Designing a minibinder against a fungal Stc1 domain-containing protein

Our target was an Stc1 domain-containing protein from the Dikarya fungi, or possibly one domain of it, with this sequence: MSDTSANSVEINDALFCQHFKEVCAVCSFDGREENDAFFGFDPIDREGLEAPPSSVNKEGQHQCKKHGSTACSQCYGWKKQITRARTAAKKAGKKSS

The binder began as this 63-residue design: PLSAAERSRLRLIADRVLMADWKRLKAEWRRANGVEGDDDDEIPDELYEQYRAPDRAIRRALQ

A model of the two together, with the target as the first chain:
């Protein structure tokens, strides 16, 4: 079975569409709930992250272009970026529901 | 082999258990460190990693 990676990519524990967007209308993809849950947050309506350009190694894993790392904390620090997006959403009043 | 429905059910159960335990662990950390509120900025990355490891393992087992 090869369905586990058909419509999403995993980059340093976060899920994105094939266009490297956390929310992508073209792909009908929204990974915000899964990514929030994975990093220990309750899901909220926030802006979606975008992954920087990457290259793919021989094992099919995405690696950052600056360091060649699949787990680069500088390029792929999703917890910090999610936290920032959540704070911005709270200031905009998106969580009142 | 597990069916898609069985995998989804197991993931749902695991998510509920892991999330409940994580909320308790965060509350304990906040009490021990005198932190109030529910903002997660102050939670150390080491604590997150302790909790993400089981979730990662379940993701691999159910892929």
């Amino acid at each position: 079975m090869s369905d586990t990676s058909a419509n999403s990519v995993e980059i340093n524990d976060a899920l994105f569409c094939q266009h490297f967007k956390e929310v992508c209308a073209v792909c009908s993809f929204d990974g915000r709930e899964e990514n929030d849950a994975f990093f220990g947050f309750d899901p909220i309506d926030r802006e979606g992250l975008e992954a920087p350009p990457s290259s793919v190694n021989k094992e099919g894993q995405h690696q950052c272009k600056k360091h060649g790392s699949t787990a680069c904390s500088q390029c792929y620090g999703w917890k910090k970026q999610i936290t920032r997006a959540r704070t911005a959403a709270k200031k905009a009043g998106k969580k009142s529901s | 082999p597990l069916s898609a429905a069985e995998r989804s059910r197991l993931r749902l159960i695991a998510d509920r258990v892991l999330m409940a335990d994580w909320k308790r662990l965060k509350a304990e950390w906040r009490r021990a460190n005198g932190v109030e509120g529910d903002d997660d900025d102050e939670i150390p990355d080491e604590l997150y990693e302790q909790y993400r490891a089981p979730d990662r393992a379940i993701r691999r087992a159910l892929q």

The site on the target centered on a helical stretch running from acidic Glu33 and Glu34 to nonpolar Ala37, Phe38 and Phe39, followed by a loop containing Gly40 and Asp42. It also took in the target's Thr4, Glu10, Asp13, Leu15 and Lys79.

All structures and outcomes here were computed, and none was measured at the bench. At each step a script mutated the parent sequence, meaning the best design so far. At the outset, the binder could not be placed reliably on the target.

The first step made D39G and D40I, in the loop between the binder's two helices, and the pair scored below the parent sequence. Two negative charges were removed, but neither design had a trustworthy pose, so contacts could not explain the result.

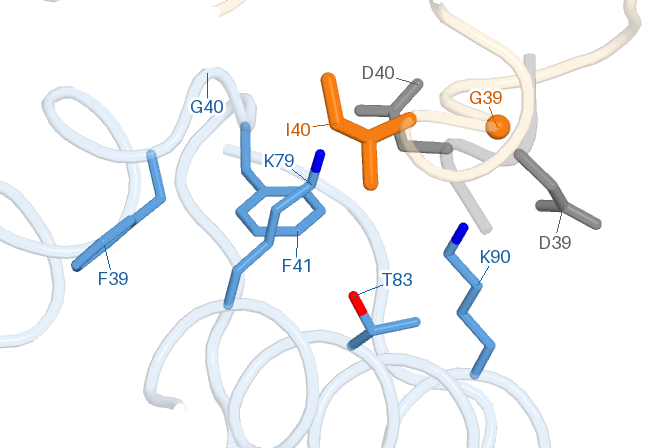
Mutations D39G and D40I, with old side chains in gray, new ones in orange, and target residues, including Phe39, Phe41 and Lys79, in blue. Dashes in these pictures mark polar contacts in a single prediction; only those that persist from model to model count as bonds in the text.

Step two, R52Y in the second helix, was computed to be unfavorable. A positive side chain gave way to an aromatic one, and the binder's placement remained uncertain. Arg52 stayed.

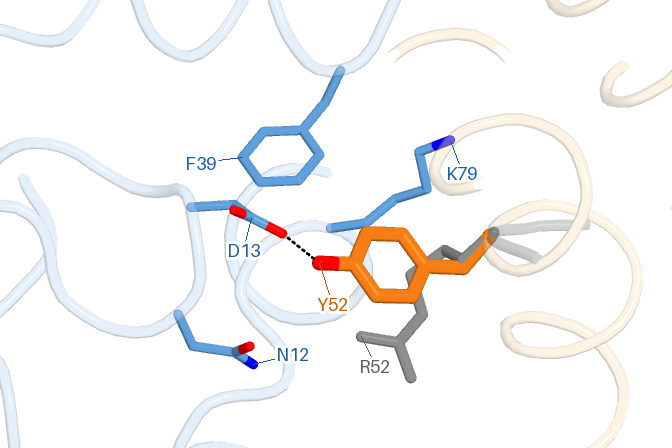
R52Y near target Asn12, Asp13, Phe39 and Lys79, with the old binder laid onto the new pose.

With W22Y, in the first helix, computed binding went down. The ring was smaller, but there was still no dependable interface in which to interpret that, and Trp22 was retained.

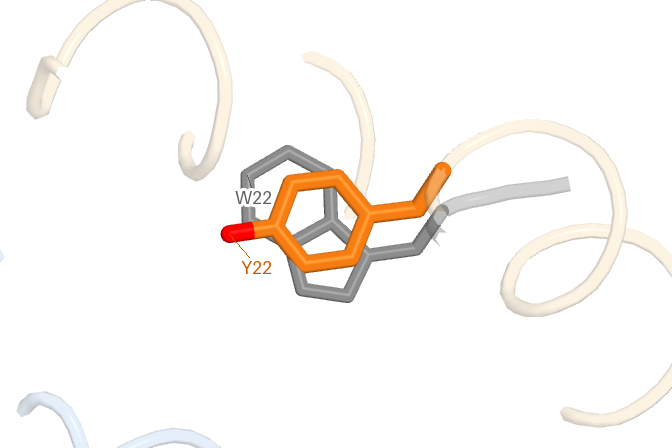
W22Y, with the old binder laid onto the new pose and no target residue close enough to draw.

Step four combined W22N in the first helix with R59Y in the second, and was predicted to bind more weakly. The pose was still unsettled, and neither mutation could be singled out. Both were dropped.

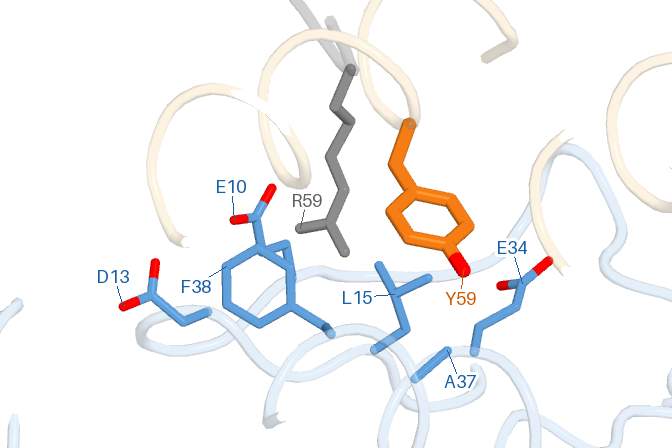
R59Y among target residues including Glu10, Asp13, Glu34 and Phe38.

Step five, D55L in the second helix, scored above the parent sequence and replaced it. For the first time the binder had a credible pose, with its Leu55 resting against target Phe38. Burying a carboxylate is costly because it must shed water, whereas leucine sits comfortably on an aromatic ring, which probably explained the gain.

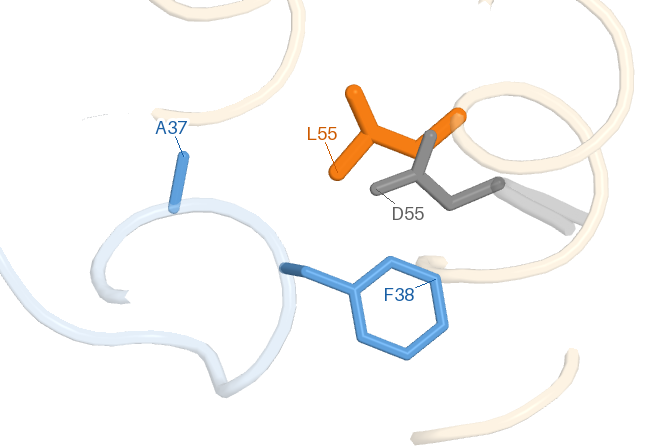
D55L beside target Ala37 and Phe38.

Next came D15Y, in the first helix, and computed binding went up. The aspartate had touched target Ala37 while holding its negative charge close to target Glu34. Tyrosine lay against both residues and hydrogen-bonded to Glu34, apparently turning a repulsion into an attraction. Binder Arg59 also exchanged a hydrogen bond to that glutamate's backbone for salt bridges with target Glu10 and Glu34. Tyr15 was carried forward.

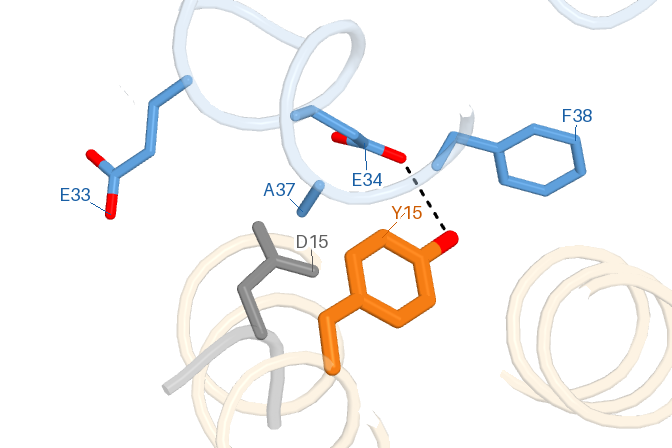
D15Y with target Glu33, Glu34, Ala37 and Phe38.

Step seven paired I13A in the first helix with Y48F in the second, and was predicted to bind much more tightly. Binder position 13 had no consistent target contact before or after. Binder Tyr48 had leaned on target Lys79, whereas Phe48 settled against target Phe38, Phe39 and Gly40. The binder's Tyr15 also reached Phe38, and its Arg52 hydrogen-bonded to that residue's backbone. Losing the hydroxyl plausibly suited this nonpolar patch, but neither mutation was tested alone. Both entered the parent sequence.

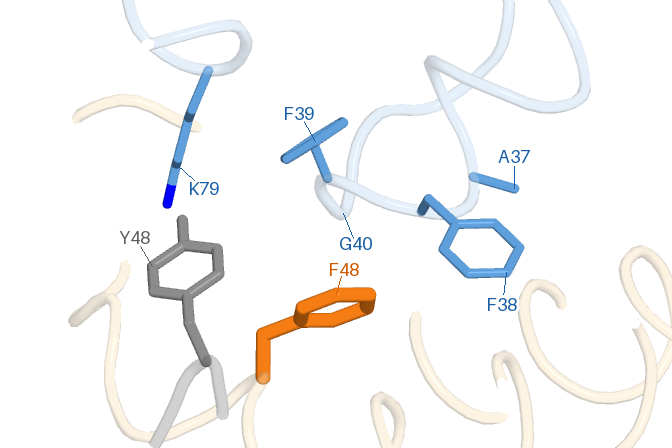
Y48F with target Ala37, Phe38, Phe39, Gly40 and Lys79.

R11H, in the first helix, was computed to be strongly unfavorable. Binder Arg11 had formed a salt bridge with target Glu34, which histidine only grazed, and binder Leu12 lost contact with target Glu33 and Glu34. Shorter and mostly neutral, histidine probably lacked both the reach and the charge. The arginine stayed.

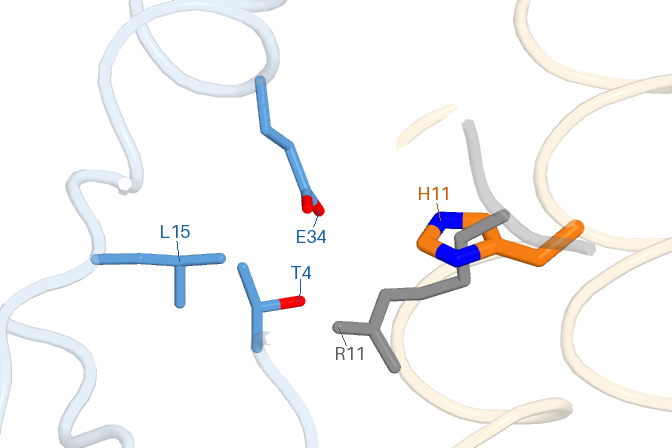
R11H near target Thr4, Leu15 and Glu34.

Step nine made R59K in the second helix and Q63H at the binder's C-terminus, and scored below the parent sequence. Lysine kept the salt bridge to target Glu10, the hydrogen bond to the Asp13 backbone and the contact with Phe38, but lost the target's Glu34 and Leu15. Binder position 63 only brushed the target either way. Arginine's broad, flat head may have served more partners at once, although the two mutations were not separated. Neither was kept.

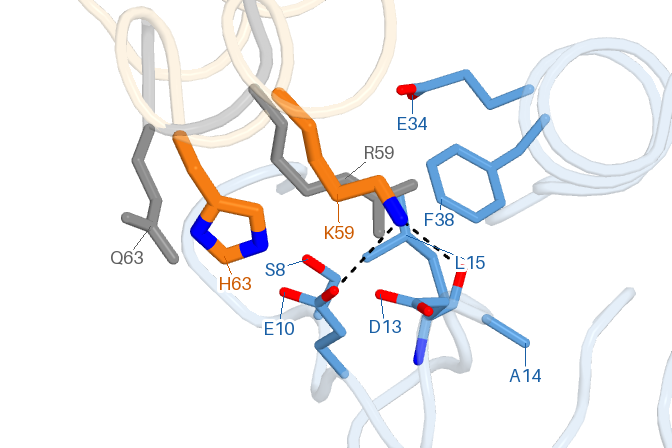
R59K and Q63H with target residues including Glu10, Asp13, Leu15, Glu34 and Phe38.

With D45Y and R52Y, both in the second helix, computed binding went down. Binder Asp45 had paired with target Lys79, while Tyr45 found no lasting partner. Binder Tyr52 lay against target Phe38, but gave up arginine's salt bridge to target Asp13 and its hydrogen bond to the Phe38 backbone. The polar losses at either position could have been responsible, and both mutations were discarded.

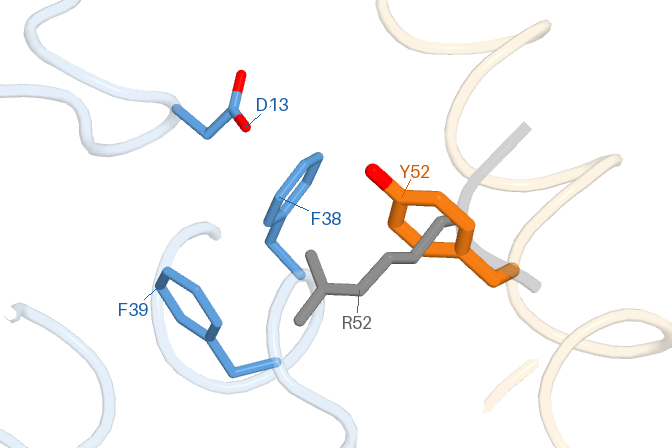
R52Y beside target Asp13, Phe38 and Phe39.

Step eleven, R16K in the first helix, was predicted to bind more weakly. Arginine had made a salt bridge with target Glu33, and lysine scarcely reached it. The charge was unchanged, so length or hydrogen-bonding geometry seemed to matter. Arg16 remained in the binder.

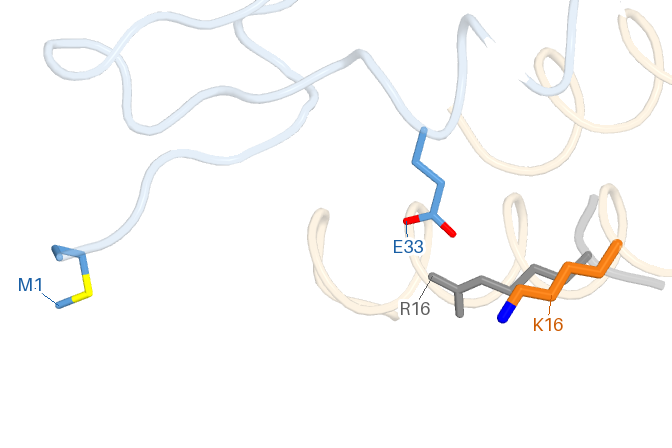
R16K near target Met1 and Glu33.

R56Y, in the second helix, scored about level with the parent sequence. A salt bridge to target Asp13 became a hydrogen bond, with the ring resting on target Asp13 and Phe38. The new contacts may have roughly paid for the lost charge pair, and the parent sequence stood.

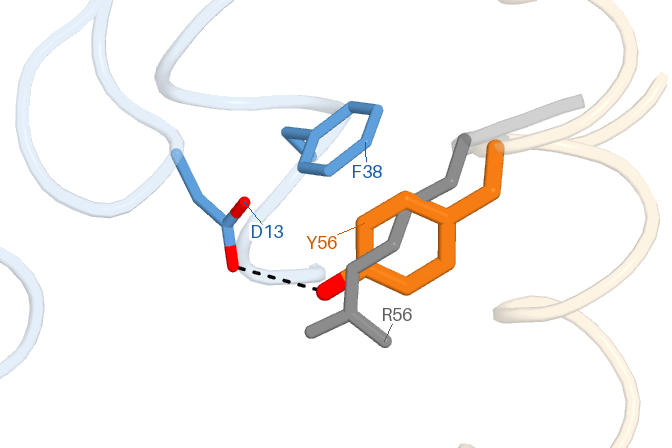
R56Y beside target Asp13 and Phe38.

Step thirteen made L55D, restoring the starting residue, and computed binding fell sharply. Aspartate still lay against target Phe38, but the pose shifted. The binder lost the bonds from its Tyr15, Arg16 and Trp22 to target Glu34, Glu33 and the Gly40 backbone, respectively. A charge against the ring appeared to unsettle even distant parts of the interface, and Leu55 stayed.

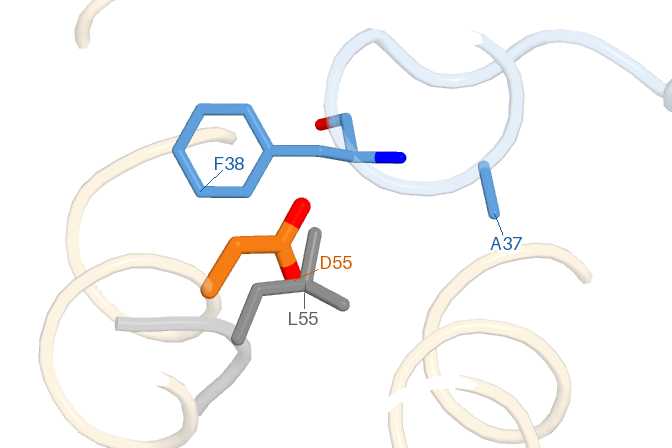
L55D beside target Ala37 and Phe38.

Then came R52I, in the second helix, which was computed to be unfavorable. Isoleucine touched target Phe38 and Phe39, but could not reproduce arginine's polar bonds, and binder Tyr15 and Trp22 lost their hydrogen bonds too. As with tyrosine here, nonpolar contact seemed a poor exchange for what arginine supplied. The mutation was set aside.

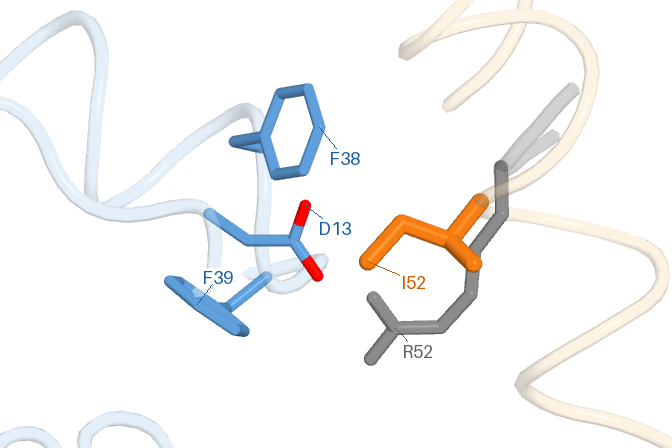
R52I with target Asp13, Phe38 and Phe39.

With A5Y, near the start of the first helix, computed binding was essentially unchanged. Alanine had only skimmed target Asp3, and tyrosine made no persistent contact, so the larger side chain apparently had little to engage. The parent sequence kept Ala5.

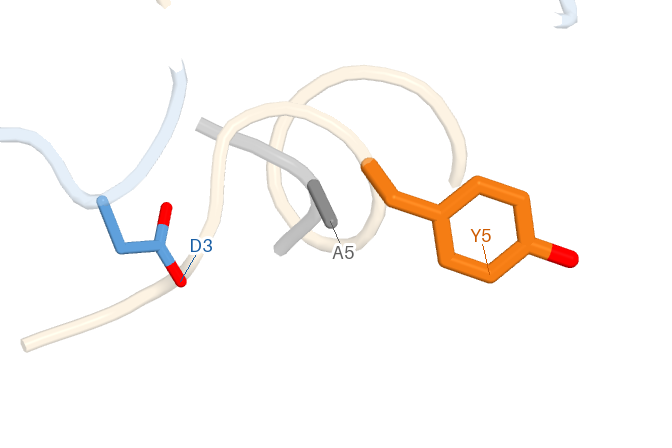
A5Y near target Asp3.

Step sixteen, L55Y in the second helix, scored far below the parent sequence. Tyrosine touched target Ala37 as well as Phe38, yet binder Arg16, Trp22 and Lys23 lost their bonds to target Glu33, Gly40 and Ser97. The bulkier, more polar side chain may have kept the first helix from seating properly. Leucine was retained.

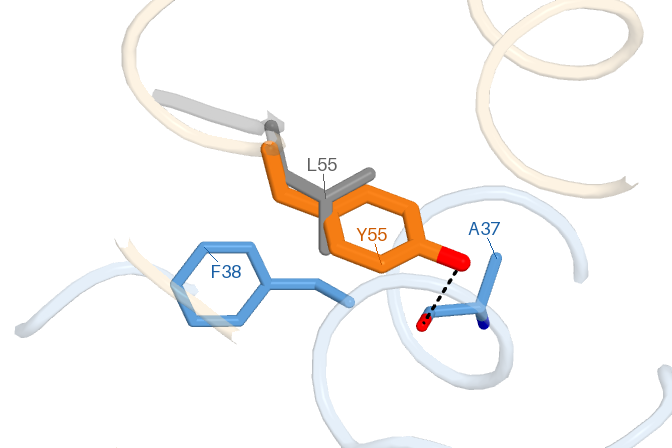
L55Y beside target Ala37 and Phe38.

M19D, in the first helix, was predicted to bind much more weakly. Methionine had covered target Ala37, whereas aspartate lost that contact and brought a negative charge close to target Asp42. Binder Tyr15 and Phe48 also came away from target Phe38. Repulsion and lost nonpolar contact probably acted together, and Met19 stayed.

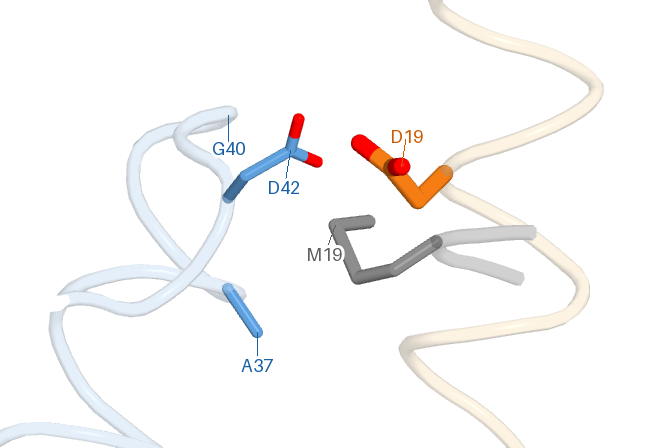
M19D with target Ala37, Gly40 and Asp42.

Step eighteen, S8A in the first helix, was computed to be favorable and was kept. Serine had hydrogen-bonded to target Thr4, and alanine simply nestled against it, while binder Arg52 lost its salt bridge to target Asp13. These contacts did not readily explain the gain, though alanine's greater preference for helices may have helped.

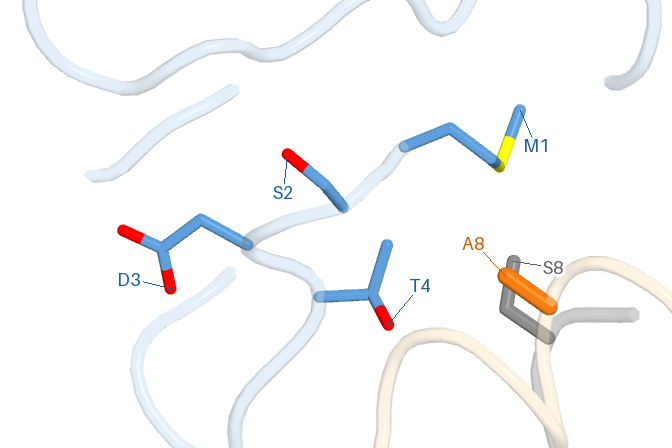
S8A near target Met1, Ser2, Asp3 and Thr4.

The best design overall thus carried S8A, I13A, D15Y, Y48F and D55L. It scored far above the start, with a confidently predicted interface, and had this sequence: PLSAAERARLRLAAYRVLMADWKRLKAEWRRANGVEGDDDDEIPDELFEQYRAPLRAIRRALQ

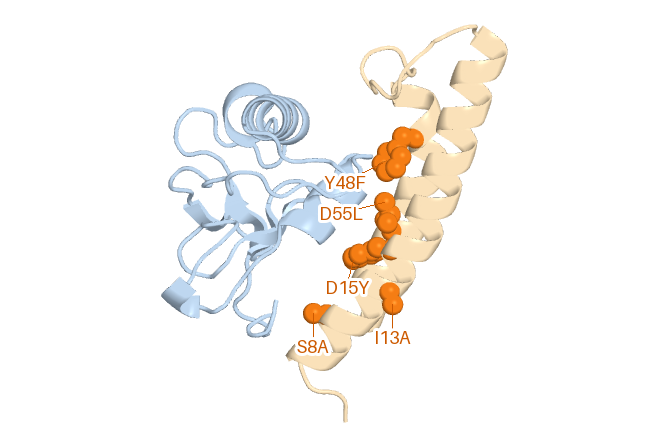
The final complex, with the target in pale blue, the binder in pale orange and side chains that differ from the start as orange spheres.

So what did this target want from a binder? The predictions favored a well-fitted nonpolar core around target Ala37, Phe38 and Phe39. The binder supplied it with leucine at 55, methionine at 19 and phenylalanine at 48, the last introduced only together with alanine at 13. Tyrosine at binder position 15 joined this core to the polar rim, touching target Phe38 while hydrogen-bonding to target Glu34.

Around the core, the predictions favored arginines facing the target's acids: binder Arg11 with Glu34, Arg16 with Glu33 and, on less direct evidence, Arg59 with Glu10 and Glu34. Binder Arg52 and Trp22 donated hydrogen bonds to the target's backbone. In the final model, binder Lys23 and Lys26 also paired with target Asp42, and binder Asp45 with target Lys79. Alanine was preferred to serine at binder position 8, while positions 5 and 56 tolerated tyrosine without benefit.

The binder residues to avoid, by these predictions, were aspartate at 15, 19 or 55, tyrosine at 55, isoleucine or tyrosine at 52, and shorter substitutes for arginine at 11 and 16. Several unfavorable mutations added a local contact while bonds elsewhere disappeared, so each side chain had to be judged by its effect on the whole modelled interface.